# Engineering a nanobody against a bacterial tautomerase-like protein

A helical glutamate, approached by both arginine and tyrosine side chains of the starting nanobody, distinguished the binding site. It belonged to the target, a bacterial tautomerase cis-CaaD-like domain-containing protein. None of the binders described here was made or assayed; all structures and binding effects were computed.

Target sequence: MPVYQCITSAGAVAAEQRAALATEITAIHTEVTGAPAIFVHVVFLELESGFHYTAGKLDTKSTLVNGIVRAGRSLADRQTLLTRIAEAWTRVTGQPVEELVIAIQEQPASATLEAGLIMPEPGEEQAWFEQNKDKLQALLATQ

Starting nanobody: DVQLQASGGGSVQAGGSLRLSCVASQNLSDFAILGWYRQVPGSQRERVALISEGYSRTAGSVEGRFTISRDNAKNSIYLQMNNLKPEDSAVYYCRADGLYDYWGQGTQVTVSS

Here is the predicted structure of the unmutated complex.
């Protein structure tokens, strides 16, 4: 966690663009929040034609990015995530910003499990990593 | 426990070149993202370049002039800086992000007119 779900029309984003966006979104998240990169998930979900509607009309262009992040980030940080992800998306894909809907959803750290561990509150990551270092290093060695 | 050692800074005249190096104490494959950042006193650090497996990018302000690269065998990343301008003067920090967010100690780059 975080998890960034990128919902696009099929074929709108090529494989190399997905790799670029995954790297850029991960970098943006870590730069804004100070959270470590290793648990940043970027997931691409492609929709077949006919499965997206805006204002009751078929939408063949729009991209939705839903970022699920731990609660406790400031409003300023959440808005920085929105604007920087939009900039990176438009730069990598050429898609105009008017076709993007980007949202940040907050979730308590206590409601998140990753690597078999309940996630720490924002700002507590370093102490949490030190307390769980052996388990985390062992799990990463299997990846 | 991870150490990043940055080097290669110095003074150079405008139009010159420098190559920054950053050596990590462990395999670069242990990190999701590596990069170079710079800071002028009184400002926030800004990203100059990043690199991951199969992707790299430099900031628009240095595009075409700076190139990031990595050498996994030497546990090192590099920043080749060409056609340097006075506005490129800053402390340059390498960064490696994985389990923790690790920063090098910084290396000063000074570009004179």
């Amino acid at each position: 966690m975080p998890v960034y779900q990128c919902i696009t029309s099929a074929g709108a984003v090529a494989a190399e663009q997905r790799a670029a966006l995954a790297t850029e979104i991960t970098a943006i998240h870590t730069e804004v929040t100070g959270a470590p990169a290793i648990f940043v998930h970027v997931v691409f979900l492609e929709l077949e034609s006919g499965f997206h509607y805006t204002a009751g009309k078929l939408d063949t262009k729009s991209t939705l990015v839903n970022g699920i992040v731990r609660a406790g980030r400031s409003l300023a940080d959440r808005q920085t995530l929105l604007t920087r992800i939009a900039e990176a998306w438009t730069r990598v894909t050429g898609q105009p910003v008017e076709e993007l809907v980007i949202a940040i959803q907050e979730q308590p750290a206590s409601a998140t499990l990753e690597a078999g561990l309940i996630m720490p509150e924002p700002g507590e990551e370093q102490a949490w990593f030190e307390q769980n270092k052996d388990k985390l290093q062992a799990l990463l060695a299997t990846q | 426990d991870v150490q990043l050692q940055a080097s290669g800074g110095g003074s150079v005249q405008a139009g010159g070149s420098l190559r920054l190096s950053c050596v990590a104490s462990q395999n670069l494959s242990d990190f999701a993202i590596l990069g170079w950042y710079r800071q002028v006193p009184g400002s926030q650090r800004e990203r100059v370049a990043l690199i991951s497996e199969g992707y790299s990018r430099t900031a628009g302000s240095v595009e075409g002039r700076f190139t990031i690269s990595r050498d996994n065998a030497k546990n090192s990343i590099y920043l080749q800086m060409n056609n340097l301008k006075p506005e490129d003067s800053a402390v340059y920090y390498c960064r490696a992000d994985g389990l923790y967010d690790y920063w090098g100690q910084g290396t000063q780059v000074t570009v004179s007119s």

Residues were numbered sequentially along each chain, rather than by an antibody scheme. The glutamate, target E24, lay on a helix facing the binder's framework and its CDR1 and CDR2 loops. CDR3 reached target A37 and I38 and a patch around target F129.

## 1. Mutant A32D

A32D in CDR1 seemed not to matter for predicted binding, and the starting design remained the current lead. Alanine had only grazed target A37, and aspartate grazed A37 and I38, suggesting a peripheral position that tolerated charge.

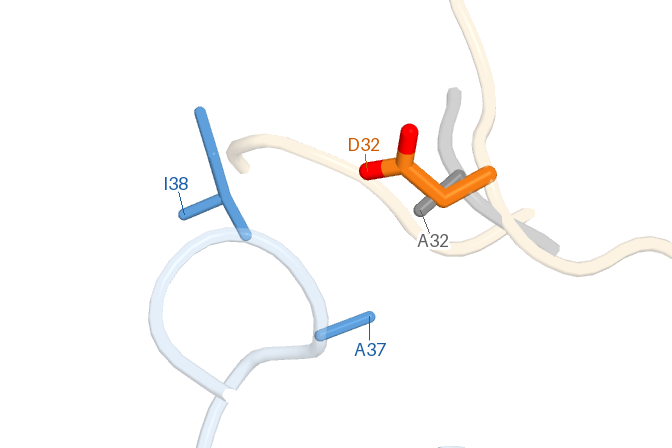
A32D beside target A37 and I38, with the old side chain gray, the new one orange and target residues blue. Here and below, any dashes link polar atoms that lie close in one sampled model; the text counts only contacts that most of the models share.

## 2. Mutant D97V

With D97V in place in CDR3, predicted binding fell sharply. The aspartate had rested against target T30 and A37, hydrogen-bonding to T30 and the A37 backbone. The mutant could not be placed reliably on the target, plausibly because a valine side chain cannot form such bonds.

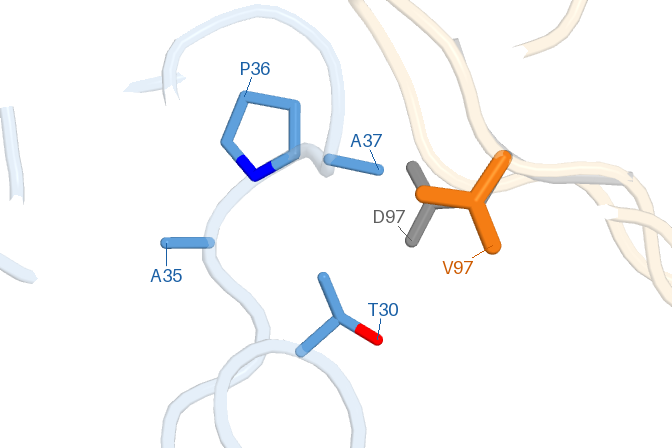
D97V laid onto the earlier design's pose, with target T30, A35, P36 and A37.

## 3. Mutant D97Y, G98K, Y100I

When D97Y, G98K and Y100I were introduced into CDR3, modelled binding was weakened. Binder Y97 lay against target T30, P36 and A37, exchanging the aspartate's hydrogen bonds for one to the A35 backbone. Binder K98 lost glycine's backbone bond with target I38, while I100 kept contact with target F129 but lost Q126 and E130. Any of these losses might have contributed.

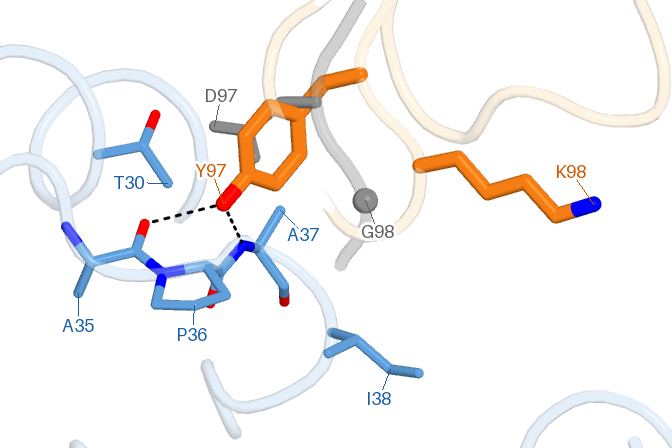
D97Y and G98K with target T30, A35, P36, A37 and I38.

## 4. Mutant R57A

The CDR2 mutant R57A was predicted to associate more readily than the current lead, and replaced it. Arginine had pressed against target E24 but also against the like-charged R91, whereas alanine merely brushed E24. Relief of repulsion probably outweighed the lost packing, which included that of binder I33 against target T23.

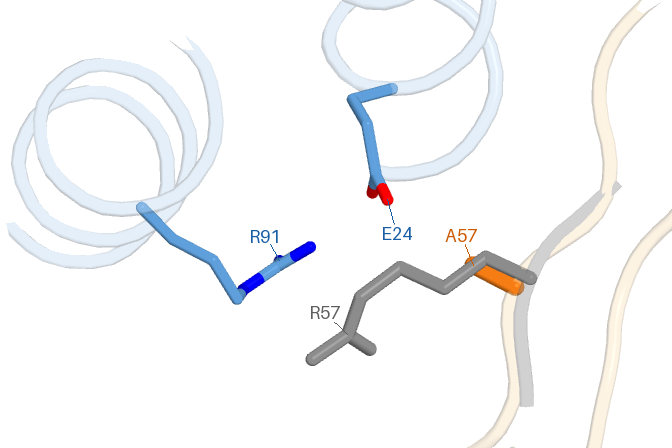
R57A with target E24 and R91.

## 5. Mutant Y55H, R95D, D97V

The combination of Y55H, R95D and D97V was a heavy loser in predicted binding. In CDR2, Y55 had covered target A20, T23 and E24 and hydrogen-bonded to E24. In CDR3, R95 had bonded to target T30, and D97 to the target A37 backbone. No dependable complex emerged. Since D97V had been damaging alone, the other mutations could not be judged.

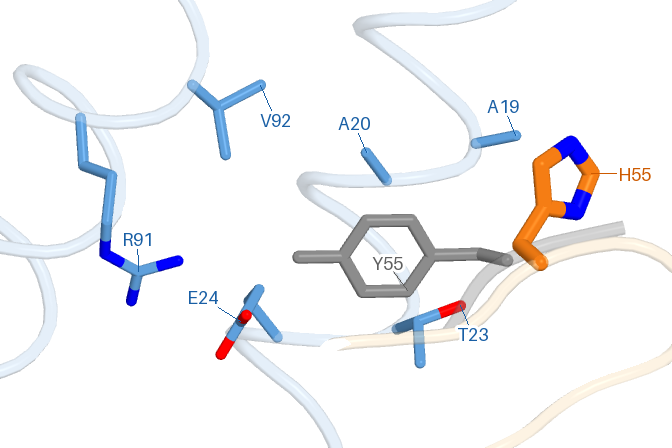
Y55H laid onto the earlier design's pose, with target A19, A20, T23, E24, R91 and V92.

## 6. Mutant L50Y, S52A, L99P

Together, L50Y, S52A and L99P seemed to hurt predicted binding severely. In CDR2, L50 had skimmed the target helix and S52 had hydrogen-bonded to target T23. In CDR3, L99 had nestled against target F129, L136 and L140. The mutant's placement was uncertain, leaving crowding by tyrosine, the missing serine hydroxyl and proline's restricted backbone as possible causes.

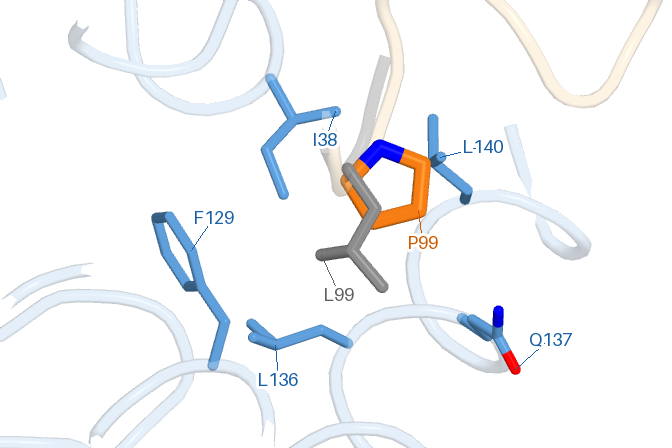
L99P with target I38, F129, L136, Q137 and L140.

## 7. Mutant I33R

With I33R in CDR1, computed binding dropped steeply. Isoleucine had sat against target T26 and A27, and the mutant had no trustworthy binding geometry. This small, uncharged surface probably offered little compensation for burying a positive charge.

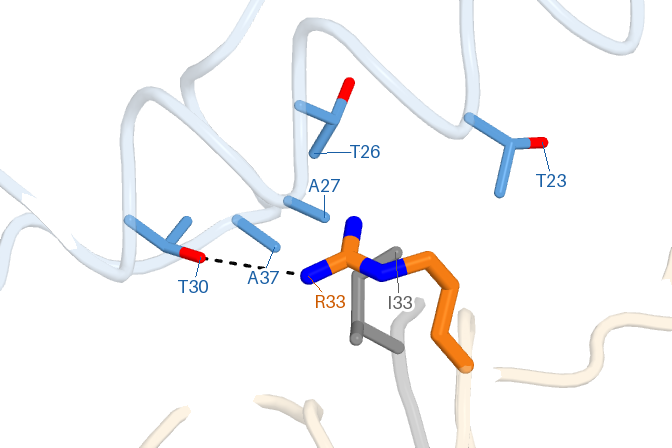
I33R with target T23, T26, A27, T30 and A37.

## 8. Mutant S52T

Introducing S52T into CDR2 weakened predicted binding. Serine had hydrogen-bonded to target T23, which threonine scarcely reached, perhaps because its extra methyl group misaligned the hydroxyl. A bond gained between binder D97 and target T30 did not appear to compensate.

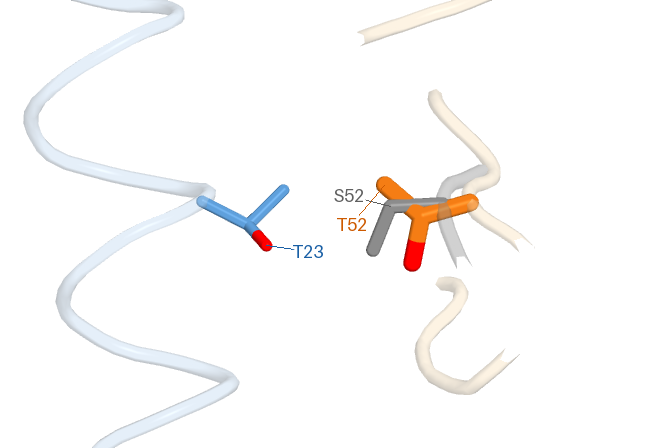
S52T with target T23.

## 9. Mutant L34M, S52D, Y100G

The mutant carrying L34M, S52D and Y100G was expected to associate less readily than the current lead. CDR1 position 34 made no persistent target contact with either side chain, and binder D52 kept the hydrogen bond to target T23. Binder G100 only grazed target P36, giving up tyrosine's packing with F129 and bond to E130. That loss was the most visible, but the new charge or an internal effect of methionine could equally have been responsible.

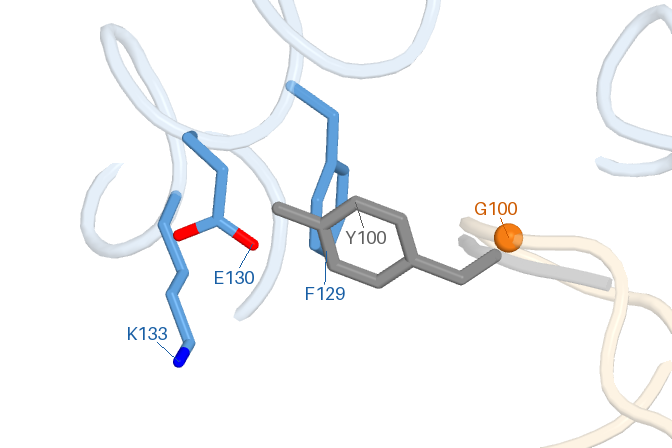
Y100G with target F129, E130 and K133.

## 10. Mutant I33Y, L99I

The pair I33Y and L99I was a winner in predicted binding and joined R57A in the current lead. Binder Y33 preserved the packing against target T26 and A27 and added a hydrogen bond to T30, while binder R95 lost its bond to that threonine. Binder I99 retained only target L140 from leucine's hydrophobic patch, and binder L50 settled against target E24. Tyrosine's ring and hydroxyl plausibly suited this partly polar helix face, although neither mutation was examined alone.

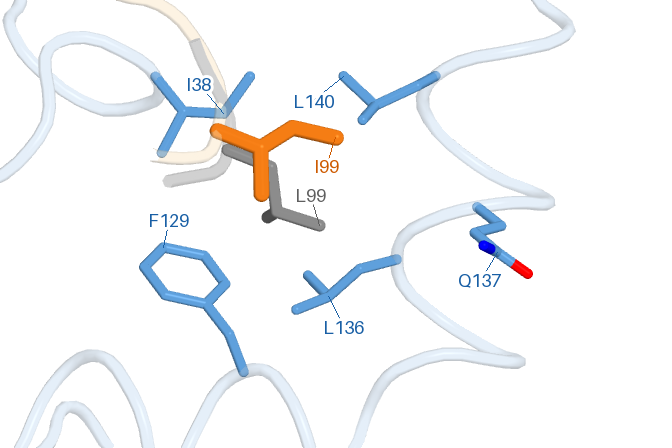
L99I with target I38, F129, L136, Q137 and L140.

## 11. Mutant Y33W, L50R

Y33W with L50R appeared to harm modelled binding greatly, and the new contacts could not be assigned. Tryptophan lacked the hydroxyl with which binder Y33 had reached target T30. Arginine replaced a leucine fitted against target T23, E24 and A27. Either larger side chain might have crowded the helix, despite arginine's potential attraction to E24.

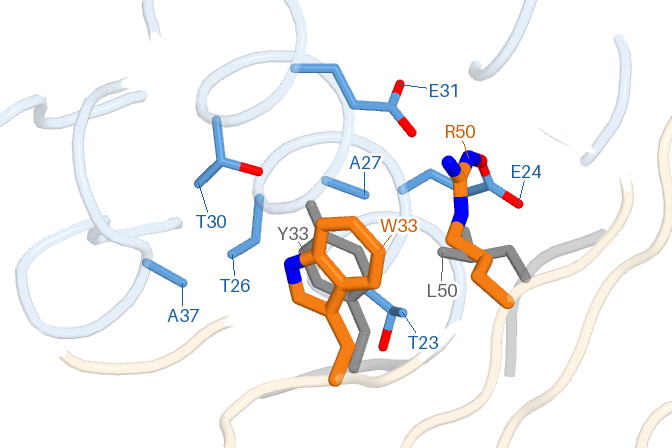
L50R and Y33W with target T23, E24, T26, A27, T30, E31 and A37.

## 12. Mutant L50E, G98N

With L50E and G98N in place, predicted binding fell far, and no convincing complex formed. Glutamate at binder position 50 would have replaced hydrophobic packing with a negative charge beside target E24. Asparagine might also have disturbed the backbone bonds between binder G98 and target A37 and I38.

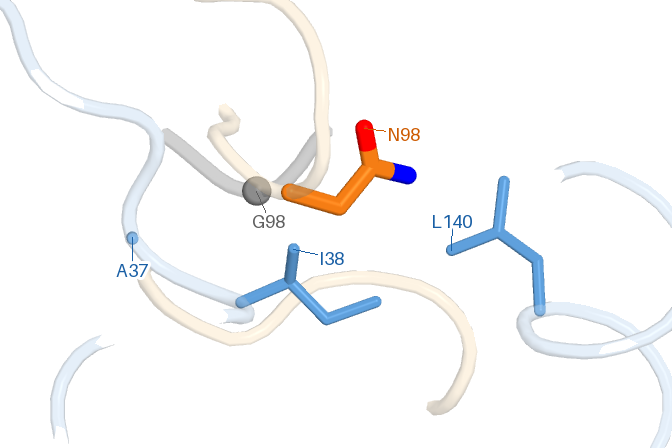
G98N with target A37, I38 and L140.

## 13. Mutant Y33M, A57D, R95H

When Y33M, A57D and R95H were introduced, computed binding was greatly weakened. The mutant's orientation was unresolved, but methionine could not have reproduced tyrosine's bond to target T30. Binder A57 had only lightly touched target E24 and R91, as binder R95 had T30 and E31. Making both positions less positive near these glutamates may have added to the cost.

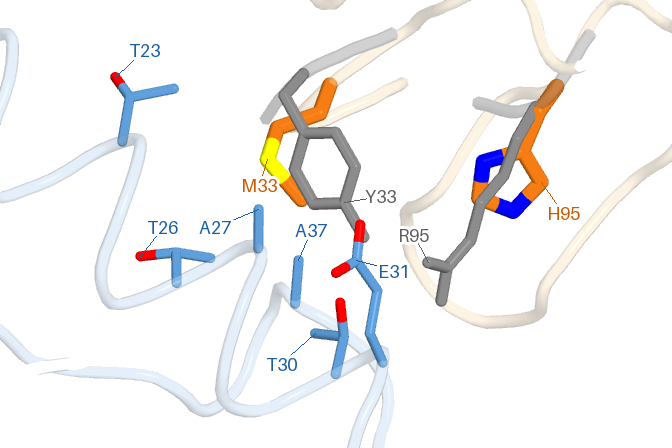
Y33M and R95H with target T23, T26, A27, T30, E31 and A37.

## 14. Mutant A32M, I99L, Y100H

The mutant combining A32M, I99L and Y100H was predicted to associate far less readily than the current lead and could not be positioned with confidence. The earlier contacts did not explain this. Binder A32 and Y100 had hardly met the target, and position 99, beside target L140, merely reverted to leucine.

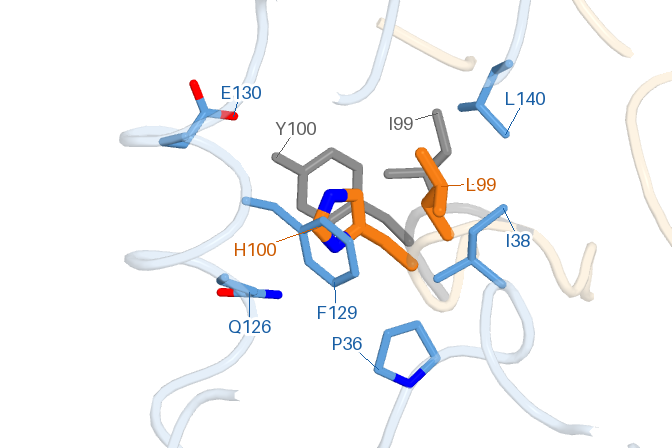
I99L and Y100H laid onto the earlier design's pose, with target P36, I38, Q126, F129, E130 and L140.

## 15. Mutant G98L

G98L in CDR3 counted as a winner for predicted binding and was carried forward. Leucine kept glycine's backbone hydrogen bonds with target A37 and I38 and added packing against I38. The gain probably came from burying hydrophobic surface while preserving the backbone pairing.

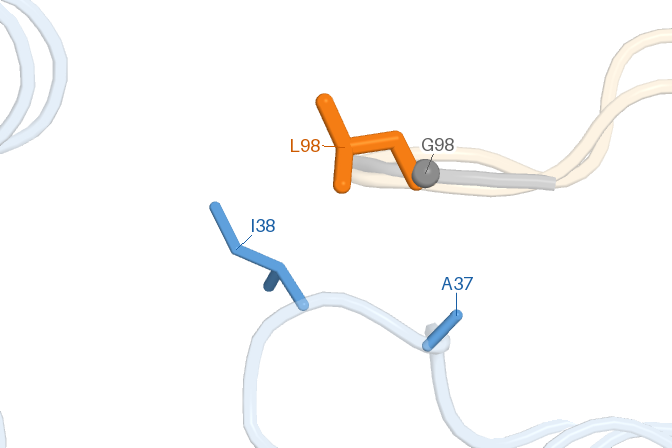
G98L with target A37 and I38.

## 16. Mutant S29N, Y100G, D101A

S29N, Y100G and D101A together seemed to help predicted binding and were retained. Neither CDR1 position 29 nor CDR3 position 101 engaged the target steadily, before or after. Binder G100 surrendered tyrosine's packing against target Q126 and bond to E130, but the backbone of binder I99 gained a hydrogen bond to Q126. Glycine may have let the loop resettle, although its presence in the weaker mutant 9 cautioned against crediting it alone.

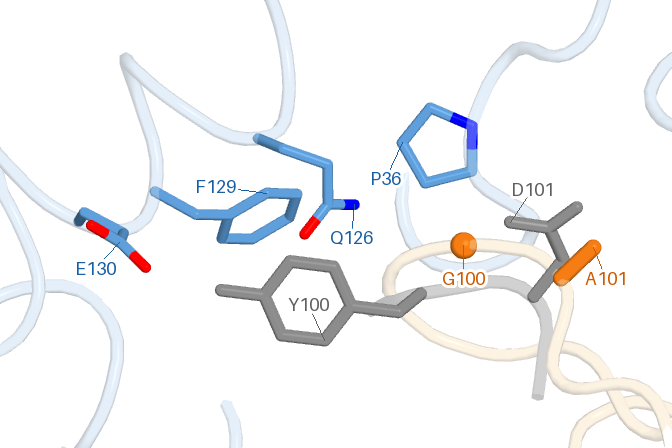
Y100G and D101A with target P36, Q126, F129 and E130.

## The final design and the target's preferences

Mutant 16 was the best design overall, with far better predicted binding than the start and a confidently modelled interface. It carried S29N, I33Y, R57A, G98L, L99I, Y100G and D101A.

Final nanobody: DVQLQASGGGSVQAGGSLRLSCVASQNLNDFAYLGWYRQVPGSQRERVALISEGYSATAGSVEGRFTISRDNAKNSIYLQMNNLKPEDSAVYYCRADLIGAYWGQGTQVTVSS

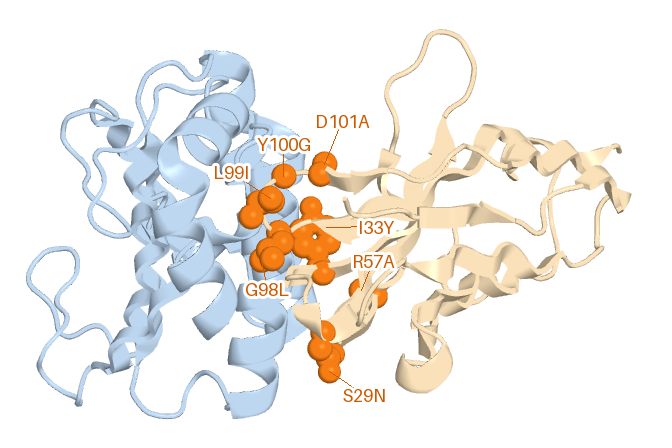
The whole final complex, with the target pale blue, the binder pale orange and side chains that differ from the start as orange spheres.

Along the target helix, the predictions favored close packing combined with hydroxyl groups: binder Y33 bonded to target T30, a small S52 bonded to T23, and L50 and Y55 lay against T23 and E24. In the binder framework, Y37 hydrogen-bonded to target E31 and R47 formed salt bridges with E24 and E31, although neither was varied. In CDR3, the predictions favored aspartate at 97 to engage the target A37 backbone, leucine at 98 to cover target I38 with backbone bonds intact, and an aliphatic residue at 99 facing target F129 and L140. An aromatic ring at binder position 100 was dispensable in the final context.

The predictions argued against arginine at binder position 33, arginine at 57 beside target R91, threonine at 52 and valine at 97. Bulky or charged residues at binder position 50 also looked unfavorable, though they appeared only alongside other mutations.